A nanobody against a Bacteroidales single-stranded DNA-binding protein

The starting design is this nanobody: QVQLVESGGGLVQAGGSLRLSCAASGSGFRIADAGWYRQAPGKQRDFLAVILSGGSATYADSVKGRFTISRDNAKNTAYLQMNSLKVEDTAVYYCAAIIVESGARAYWGQGTQVTVSS

Its target is a single-stranded DNA-binding protein from Bacteroidales: MKKIENSFCVSGFIGQDATIREFQNASVARFSLAVSHGEKDKEGKVQYTSAFVNLEAWRKNEAKSSFDILKKGTLITCQGYLKPETWTGEDGKERNRINWVVTKFYPAEEIEQGKKG

The predicted pose of the binder on its target:
């Protein structure tokens, strides 16, 4: 077992219905998630930033219906890993991006805090 | 501890209006993104609207033009203005939010009843 970790777990609102594309053996859903992070400054005030993160999820075609929850406004938790992708651009320069691959996603309704308050 | 508290529900005649509020309690916690949902008896929970930290809002087709989501960051509160209410809008209304402190976590409120009489 390697000690090197490559994983993420984030919750947020889906901004638009996922775009779904079917291939011979699998389907992919692509969607964006509003992800926020907050920190307290030295005075104790919360400072925060938010950004959309583009995510993709893969399923076998017989499991494609699991994508039905990937609708705008869904408050969802996504777990997965970061997949580096590299290529040579038309200008001859090496390019890369990070692809956020979701392996597990579910509604964030099972929150132990705040649900009953 | 952080709690989301909805308020502003109640009984209203059809054609009337209500404004729901969703406030985060607790020092040092800020609402980053907030959404409104509703659930009528025996039905699934429906998405109504979401407002992101930058003020961008998205609505369910069923409420476009009648409902407006907004926020007041100084009061750490999100609002749902509901106009031209119909009997079919009768439901428990829920607020959900991403609340930030030293990270971000999702929270749901307890819900507030809205009853629209004909």
């Amino acid at each position: 077992m390697k000690k090197i970790e490559n994983s993420f777990c984030v919750s947020g609102f889906i901004g638009q219905d996922a775009t779904i594309r079917e291939f011979q053996n699998a389907s992919v859903a692509r969607f964006s998630l509003a992800v926020s992070h907050g920190e307290k400054d030295k005075e104790g005030k919360v400072q925060y930033t938010s950004a959309f993160v583009n995510l993709e999820a893969w399923r076998k075609n017989e499991a494609k219906s699991s994508f039905d929850i990937l609708k705008k406004g869904t408050l969802i938790t996504c777990q997965g890993y970061l997949k580096p992708e590299t290529w040579t651009g038309e200008d001859g320069k090496e390019r890369n991006r990070i692809n956020w691959v979701v392996t597990k996603f579910y509604p964030a309704e099972e929150i132990e805090q705040g649900k009953k308050g | 501890q952080v709690q989301l508290v909805e308020s502003g529900g109640g009984l209203v005649q059809a054609g009337g209006s209500l404004r729901l509020s969703c406030a985060a309690s607790g020092s040092g916690f800020r609402i980053a993104d907030a959404g409104w949902y509703r659930q009528a008896p025996g039905k699934q929970r429906d998405f109504l609207a979401v407002i992101l930290s930058g003020g961008s809002a998205t609505y369910a087709d069923s409420v476009k033009g009648r409902f407006t989501i907004s926020r007041d960051n100084a009061k750490n509160t999100a609002y749902l203005q509901m106009n031209s209410l119909k009997v079919e809008d009768t439901a428990v209304y829920y607020c959900a939010a991403i609340i930030v402190e030293s990270g971000a976590r999702a929270y749901w409120g307890q819900g507030t009843q809205v009853t629209v009489s004909s």

The nanobody lies across the target's strands. Binder D33, Y37, V50 and I98 surround target F13, while binder R30, S53 and V100 meet target Y48. Binder F47, T58 and Y59 gather at target K72, and binder A106 and W108 cover target L75. Numbering runs sequentially along each chain, not by an antibody scheme. Every binding outcome here is calculated from a predicted structure, and nothing is measured.

Q: What does G54→V, in CDR2, do to the starting design?

A: The mutant is expected to be a stronger binder. Glycine makes no lasting contact, whereas valine rests against target S50, A51 and F52. A small hydrophobic side chain probably covers surface that glycine leaves bare, outweighing losses elsewhere, such as the hydrogen bond from binder D33 to target S36. This becomes the current lead.

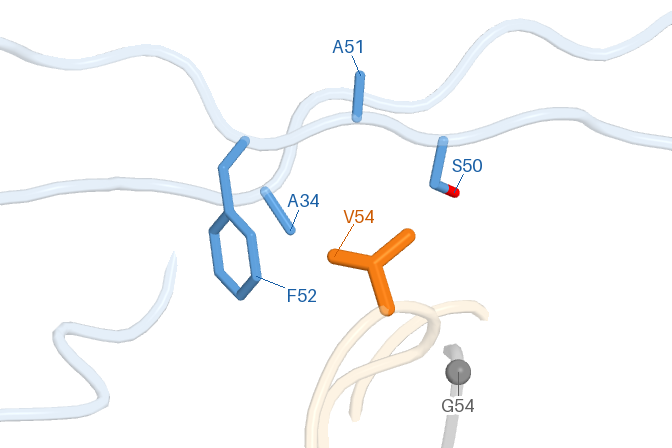
G54→V beside target A34, S50, A51 and F52, with the old binder laid onto the new pose, the old side chain gray, the new one orange and target residues blue. Here and below, any dashes link polar atoms that lie close in one sampled model; a bond that most other predictions lack is treated as absent in the text.

Q: How do V54→I and G55→Y in CDR2 fare together with A97→M and E101→Q in CDR3?

A: They are computed to be unfavorable. Isoleucine keeps valine's partners and tyrosine reaches target F52, while methionine and glutamine offer little contact. Binder R71 loses a hydrogen bond to target Y48, but no single change can be blamed. The current lead stays.

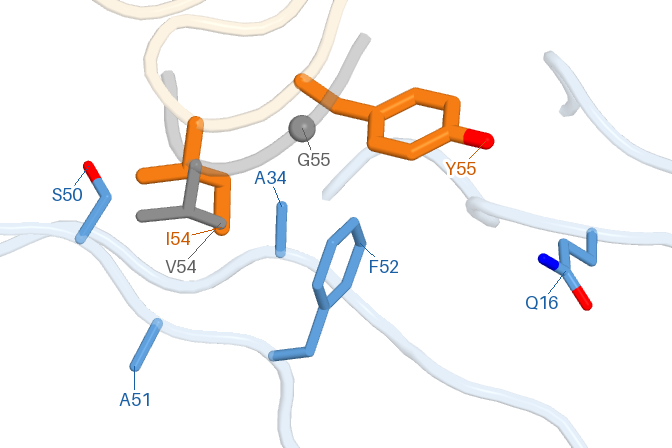
V54→I and G55→Y near target S50, A51 and F52.

Q: What about D33→E, V54→G, T58→I and S102→V, spread over all three CDRs?

A: The predicted effect is negative. Glycine gives up valine's contacts, which plausibly explains part of the loss, given the first mutant. Isoleucine also lacks the hydroxyl through which threonine bonds to the backbone of target G15. Glutamate still meets target F13, and binder position 102 remains marginal.

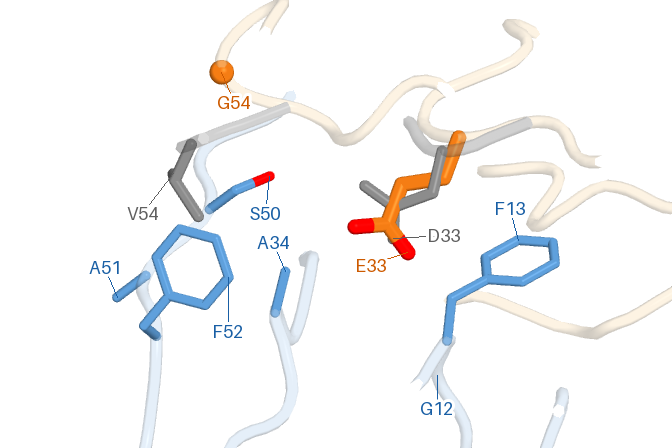
D33→E and V54→G with target F13, A34, S50 and F52.

Q: Suppose the binder takes A34→V, T58→E, A96→I and S102→N. What follows?

A: This set is strongly disfavored by the calculation. Glutamate touches target G15 and F52 but loses threonine's hydrogen bond and its contact with target K72. Binder V54 parts from target S50 and F52, although binder D33 gains hydrogen bonds. Extra bulk at binder positions 34 and 96, both near target F13, may disturb the fit.

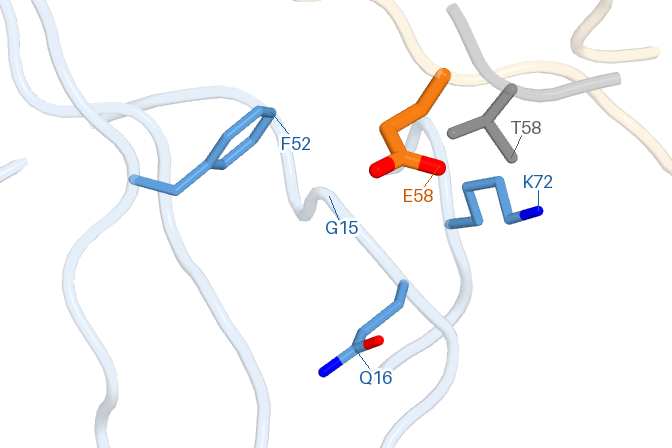
T58→E among target G15, Q16, F52 and K72.

Q: And T58→H alone, in CDR2?

A: Predicted binding is about the same. Histidine keeps the contact with target K72 but drops the bond to target G15. Other losses may be offset by new CDR3 contacts with target S36 and G38. The current lead keeps threonine.

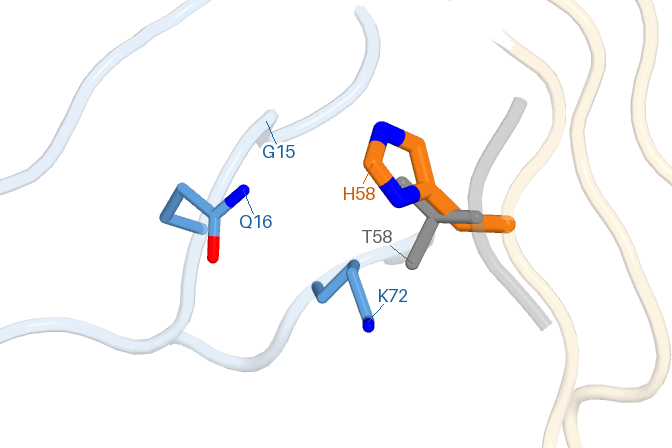
T58→H beside target G15, Q16 and K72.

Q: What happens with S53→K in the same loop?

A: The computed effect is neutral, and serine stays. Lysine loses the hydrogen bond to target S50 but lies against both target Y48 and S50, so its long hydrocarbon stem may compensate.

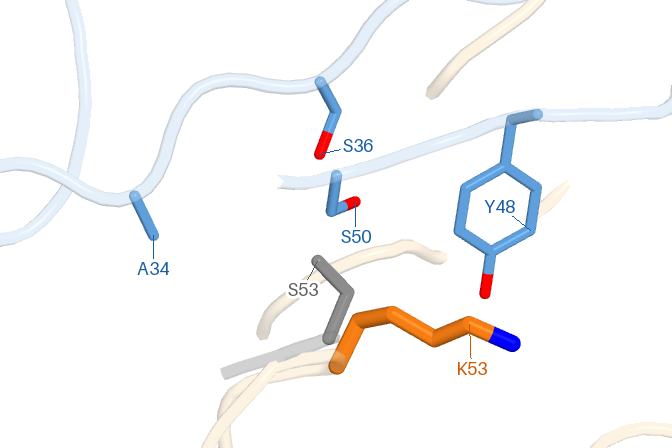
S53→K with target A34, S36, Y48 and S50.

Q: How does D33→Y, in CDR1, turn out?

A: It is predicted to destabilize the complex greatly. Aspartate sits against target F13, but the tyrosine mutant cannot be placed reliably on the target. Crowding by the ring is plausible, though there are no new contacts to inspect.

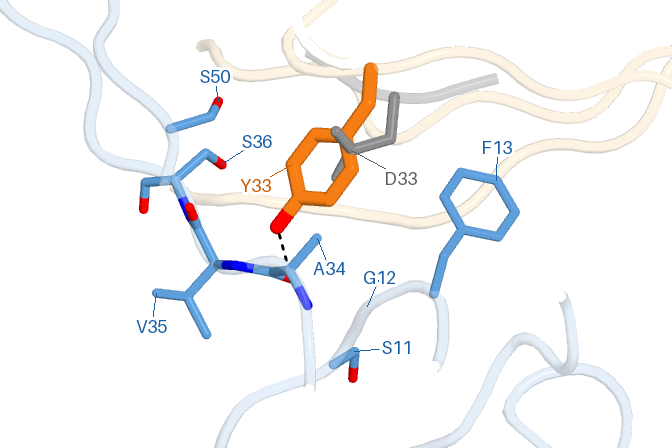
D33→Y with target F13, A34, S36 and S50.

Q: What does R30→Q, also in CDR1, bring?

A: It is favored by the calculation. Glutamine touches target V46 and Y48 just as arginine does, and the backbone of binder S102 gains a hydrogen bond to target H37. The local contacts do not explain the gain, though a neutral side chain may better suit these largely hydrophobic neighbors. This mutant is now the current lead.

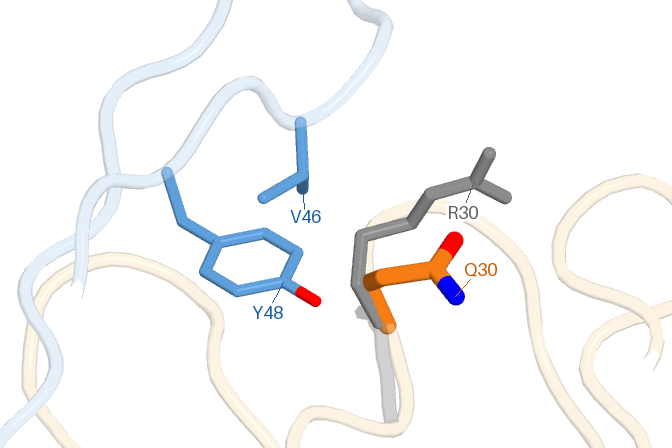
R30→Q beside target V46 and Y48.

Q: What if the binder receives A32→E, A34→P, S53→I and S102→G?

A: The mutant is expected to be a far weaker binder. In the current lead, binder A32 and S53 touch target Y48, and binder S102 bonds to target H37 and G38. No dependable arrangement emerges for the mutant. Proline could distort the end of CDR1, but its effect is not isolated.

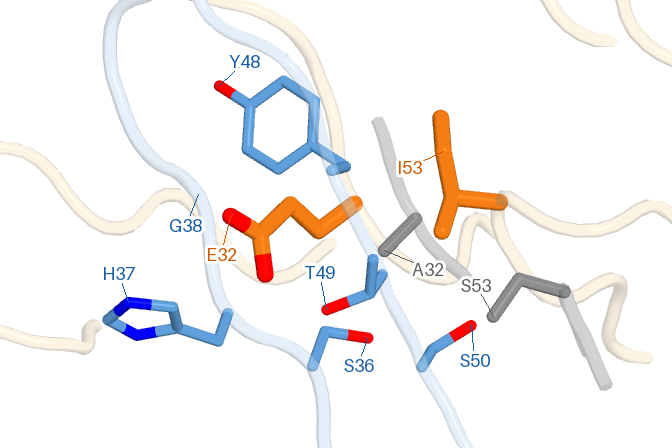
S53→I and A32→E near target S36, H37, Y48 and S50.

Q: Where do binder changes Q30→D, A34→V, G35→I and V54→F take us?

A: The predicted effect is strongly negative, and the binding geometry is uncertain. Binder A34 and G35 are small residues at the edge of target F13, so enlarging them may cause crowding. The changes at binder positions 30 and 54 also replace established contacts and could contribute.

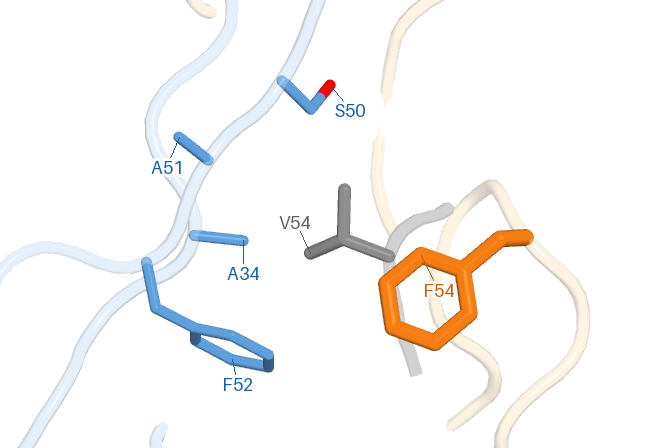
V54→F, laid onto the earlier design's pose, with target A34, S50, A51 and F52.

Q: How about S53→A and T58→W in CDR2, with V100→R and A104→G in CDR3?

A: Together they are predicted to stabilize the complex. Where threonine touches only target K72 in the current lead, tryptophan spans target F13, I14, G15, F52 and K72 and hydrogen-bonds to the I14 backbone. Arginine bonds to the backbone of target G38, alanine keeps target Y48 but loses the bond to S50, and glycine makes little contact. The binder shifts, drawing its L52 away from target F13 and F52. The broad indole ring is a likely contributor, though never tested alone. All four changes enter the current lead.

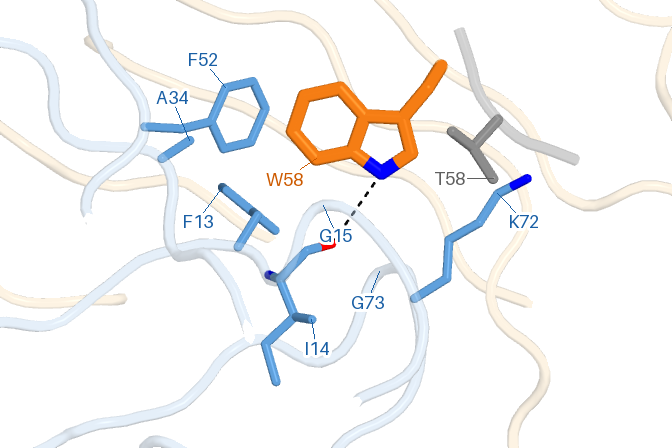
T58→W among target F13, I14, G15, F52 and K72.

Q: What comes of reversing one of them, with R100→V?

A: The calculation shows no clear preference. Valine loses the hydrogen bond but still meets target G38, and touches target Y48 instead of V46. Arginine therefore seems unnecessary for the preceding gain, though the current lead retains it.

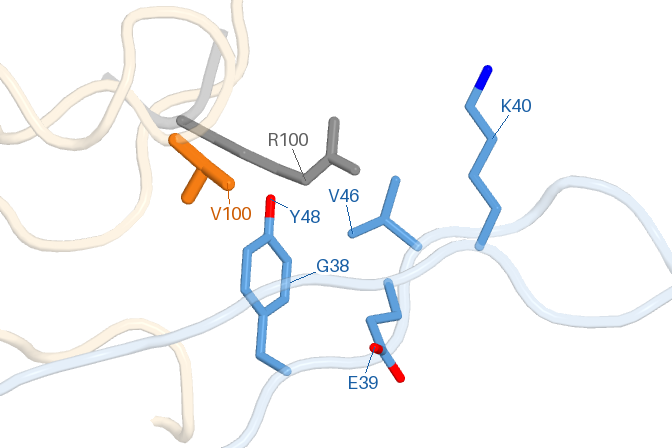
R100→V near target G38, V46 and Y48.

Q: What is the effect of V54→K in CDR2?

A: It is computed to be unfavorable. Valine now lies along target Y48, T49 and S50, and lysine keeps Y48 and S50 but loses T49. This strand surface seems to suit a compact nonpolar group better than a flexible, charged one.

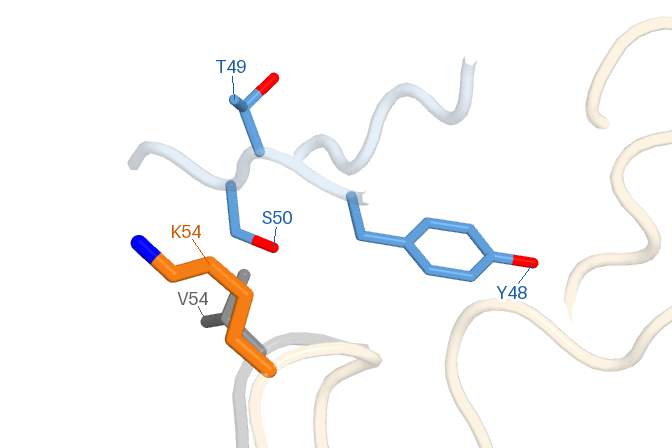
V54→K beside target Y48, T49 and S50.

Q: How does the binder respond to I31→Y, G35→F, V54→I and R100→F?

A: The combination is heavily disfavored by the calculation, and it yields no trustworthy placement. Binder I31 and G35 originally just graze target Y48 and F13, respectively. Aromatic rings may not fit there, since light contact need not mean spare room, but the changes cannot be separated.

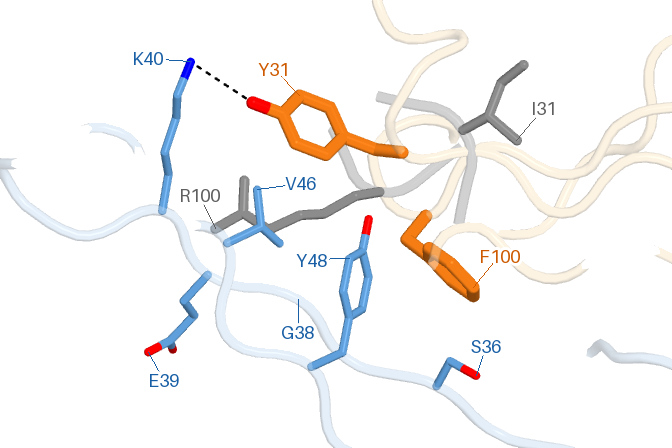
R100→F and I31→Y with target S36, G38, V46 and Y48.

Q: What does R100→Q do in CDR3?

A: Predicted binding hardly moves. Glutamine preserves the hydrogen bond to the backbone of target G38 while giving up target V46, so positive charge appears dispensable here. The current lead is unchanged.

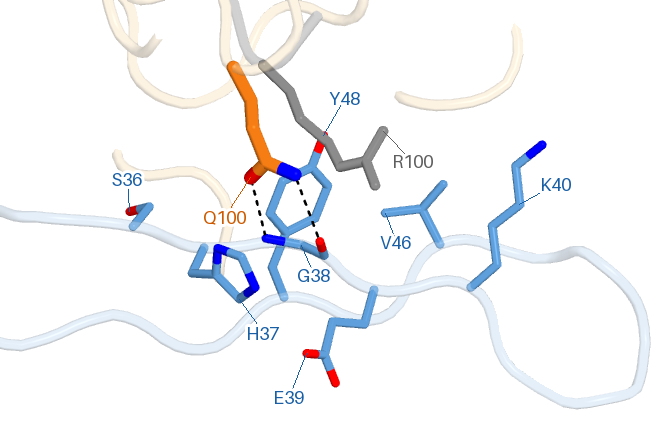
R100→Q near target G38, E39, V46 and Y48.

Q: And G35→Y by itself, in CDR1?

A: This mutant is expected to be a much weaker binder. Glycine only brushes target F13, and with tyrosine no convincing complex forms in the model. Every mutant that enlarges this position fares similarly, suggesting too little space for a bulky side chain.

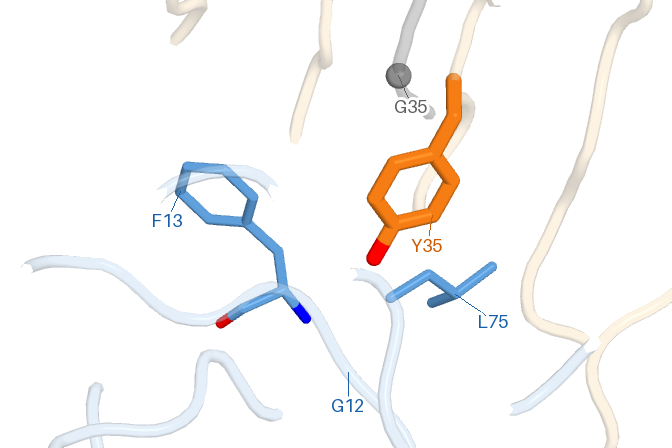
G35→Y with target G12, F13 and L75.

Q: What results from A32→H in CDR1 plus V50→H, L52→Q and W58→I in CDR2?

A: The predicted effect is negative. Binder H32, H50 and Q52 form hydrogen bonds to the target backbone at S36, I14 and A51, respectively. Isoleucine, however, loses tryptophan's hold on target F13 and I14. The new bonds may not repay that loss and the cost of taking polar groups out of water.

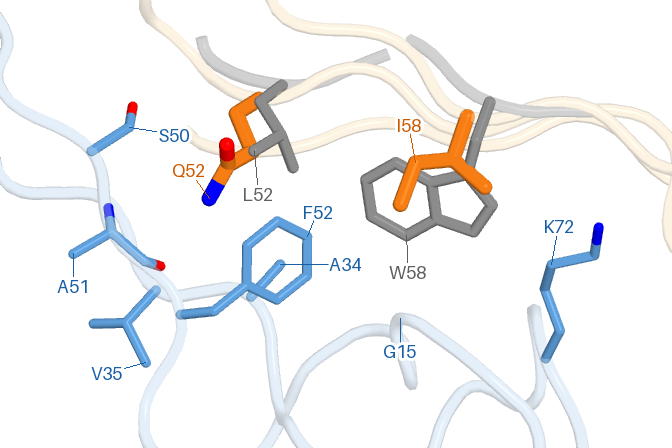
W58→I and L52→Q among target G15, A34, A51, F52 and K72.

Q: How does D33→Y behave when made in the current lead?

A: It is computed to be highly unfavorable. Tyrosine reaches target F13, A34 and S36, bonding to the S36 backbone. Meanwhile binder W58 loses its contact and hydrogen bond with target I14, and binder V54 leaves target T49. Accommodating the ring appears to displace CDR2.

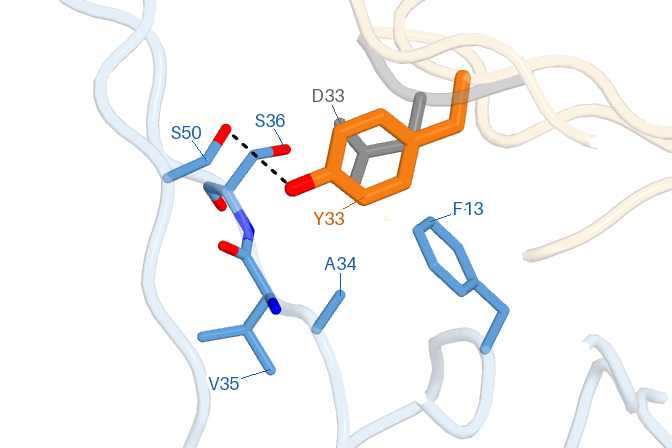
D33→Y beside target F13, A34, V35, S36 and S50.

Q: What should we expect from A106→L in CDR3?

A: It is predicted to destabilize the complex substantially. Leucine keeps alanine's contact with target L75 and adds target A108, but the nanobody shifts. Binder Y37, I98 and W108 lose their contacts with target F13, S11 and L75, respectively, as though the larger side chain were a wedge. Alanine stays.

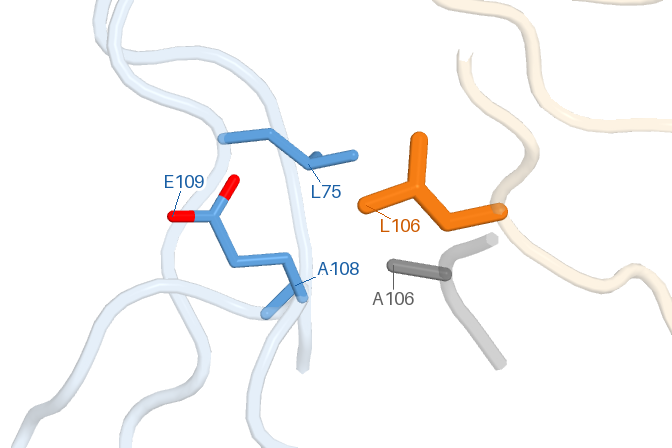
A106→L near target L75, A108 and E109.

The best design overall carries R30→Q, S53→A, G54→V, T58→W, V100→R and A104→G. Its interface is modelled with confidence, and it is expected to be a far stronger binder than the start.

Its sequence is: QVQLVESGGGLVQAGGSLRLSCAASGSGFQIADAGWYRQAPGKQRDFLAVILAVGSAWYADSVKGRFTISRDNAKNTAYLQMNSLKVEDTAVYYCAAIIRESGGRAYWGQGTQVTVSS

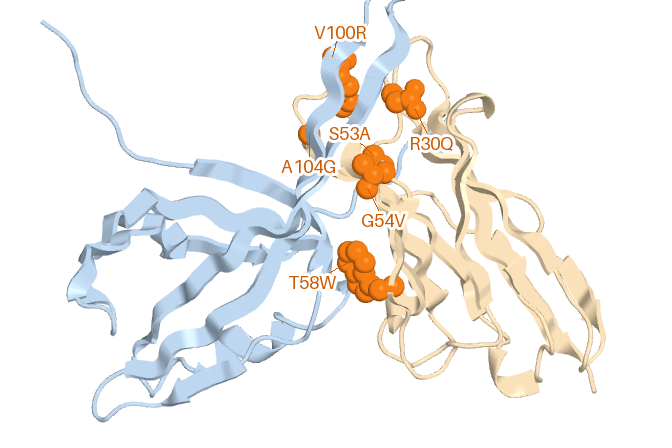
The whole final complex, with the target pale blue, the binder pale orange and side chains that differ from the start as orange spheres.

For this target, the predictions favor a close fit around its F13, supplied by binder D33, Y37 and V50, with binder F47, Y59 and D61 holding target K72. Single changes support a compact hydrophobic valine at binder position 54, against the strand carrying target S50, and glutamine over arginine at binder position 30, beside target Y48. Tryptophan at binder position 58 bridges target F13, F52 and K72, although its support comes only from combined changes. Binder position 100 accepts arginine, glutamine or valine about equally.

The predictions disfavor lysine at binder position 54, tyrosine at 33, and bulk in place of binder G35 or A106. They favor keeping those last three positions small, since a contact added in one place can come at the expense of others across the interface.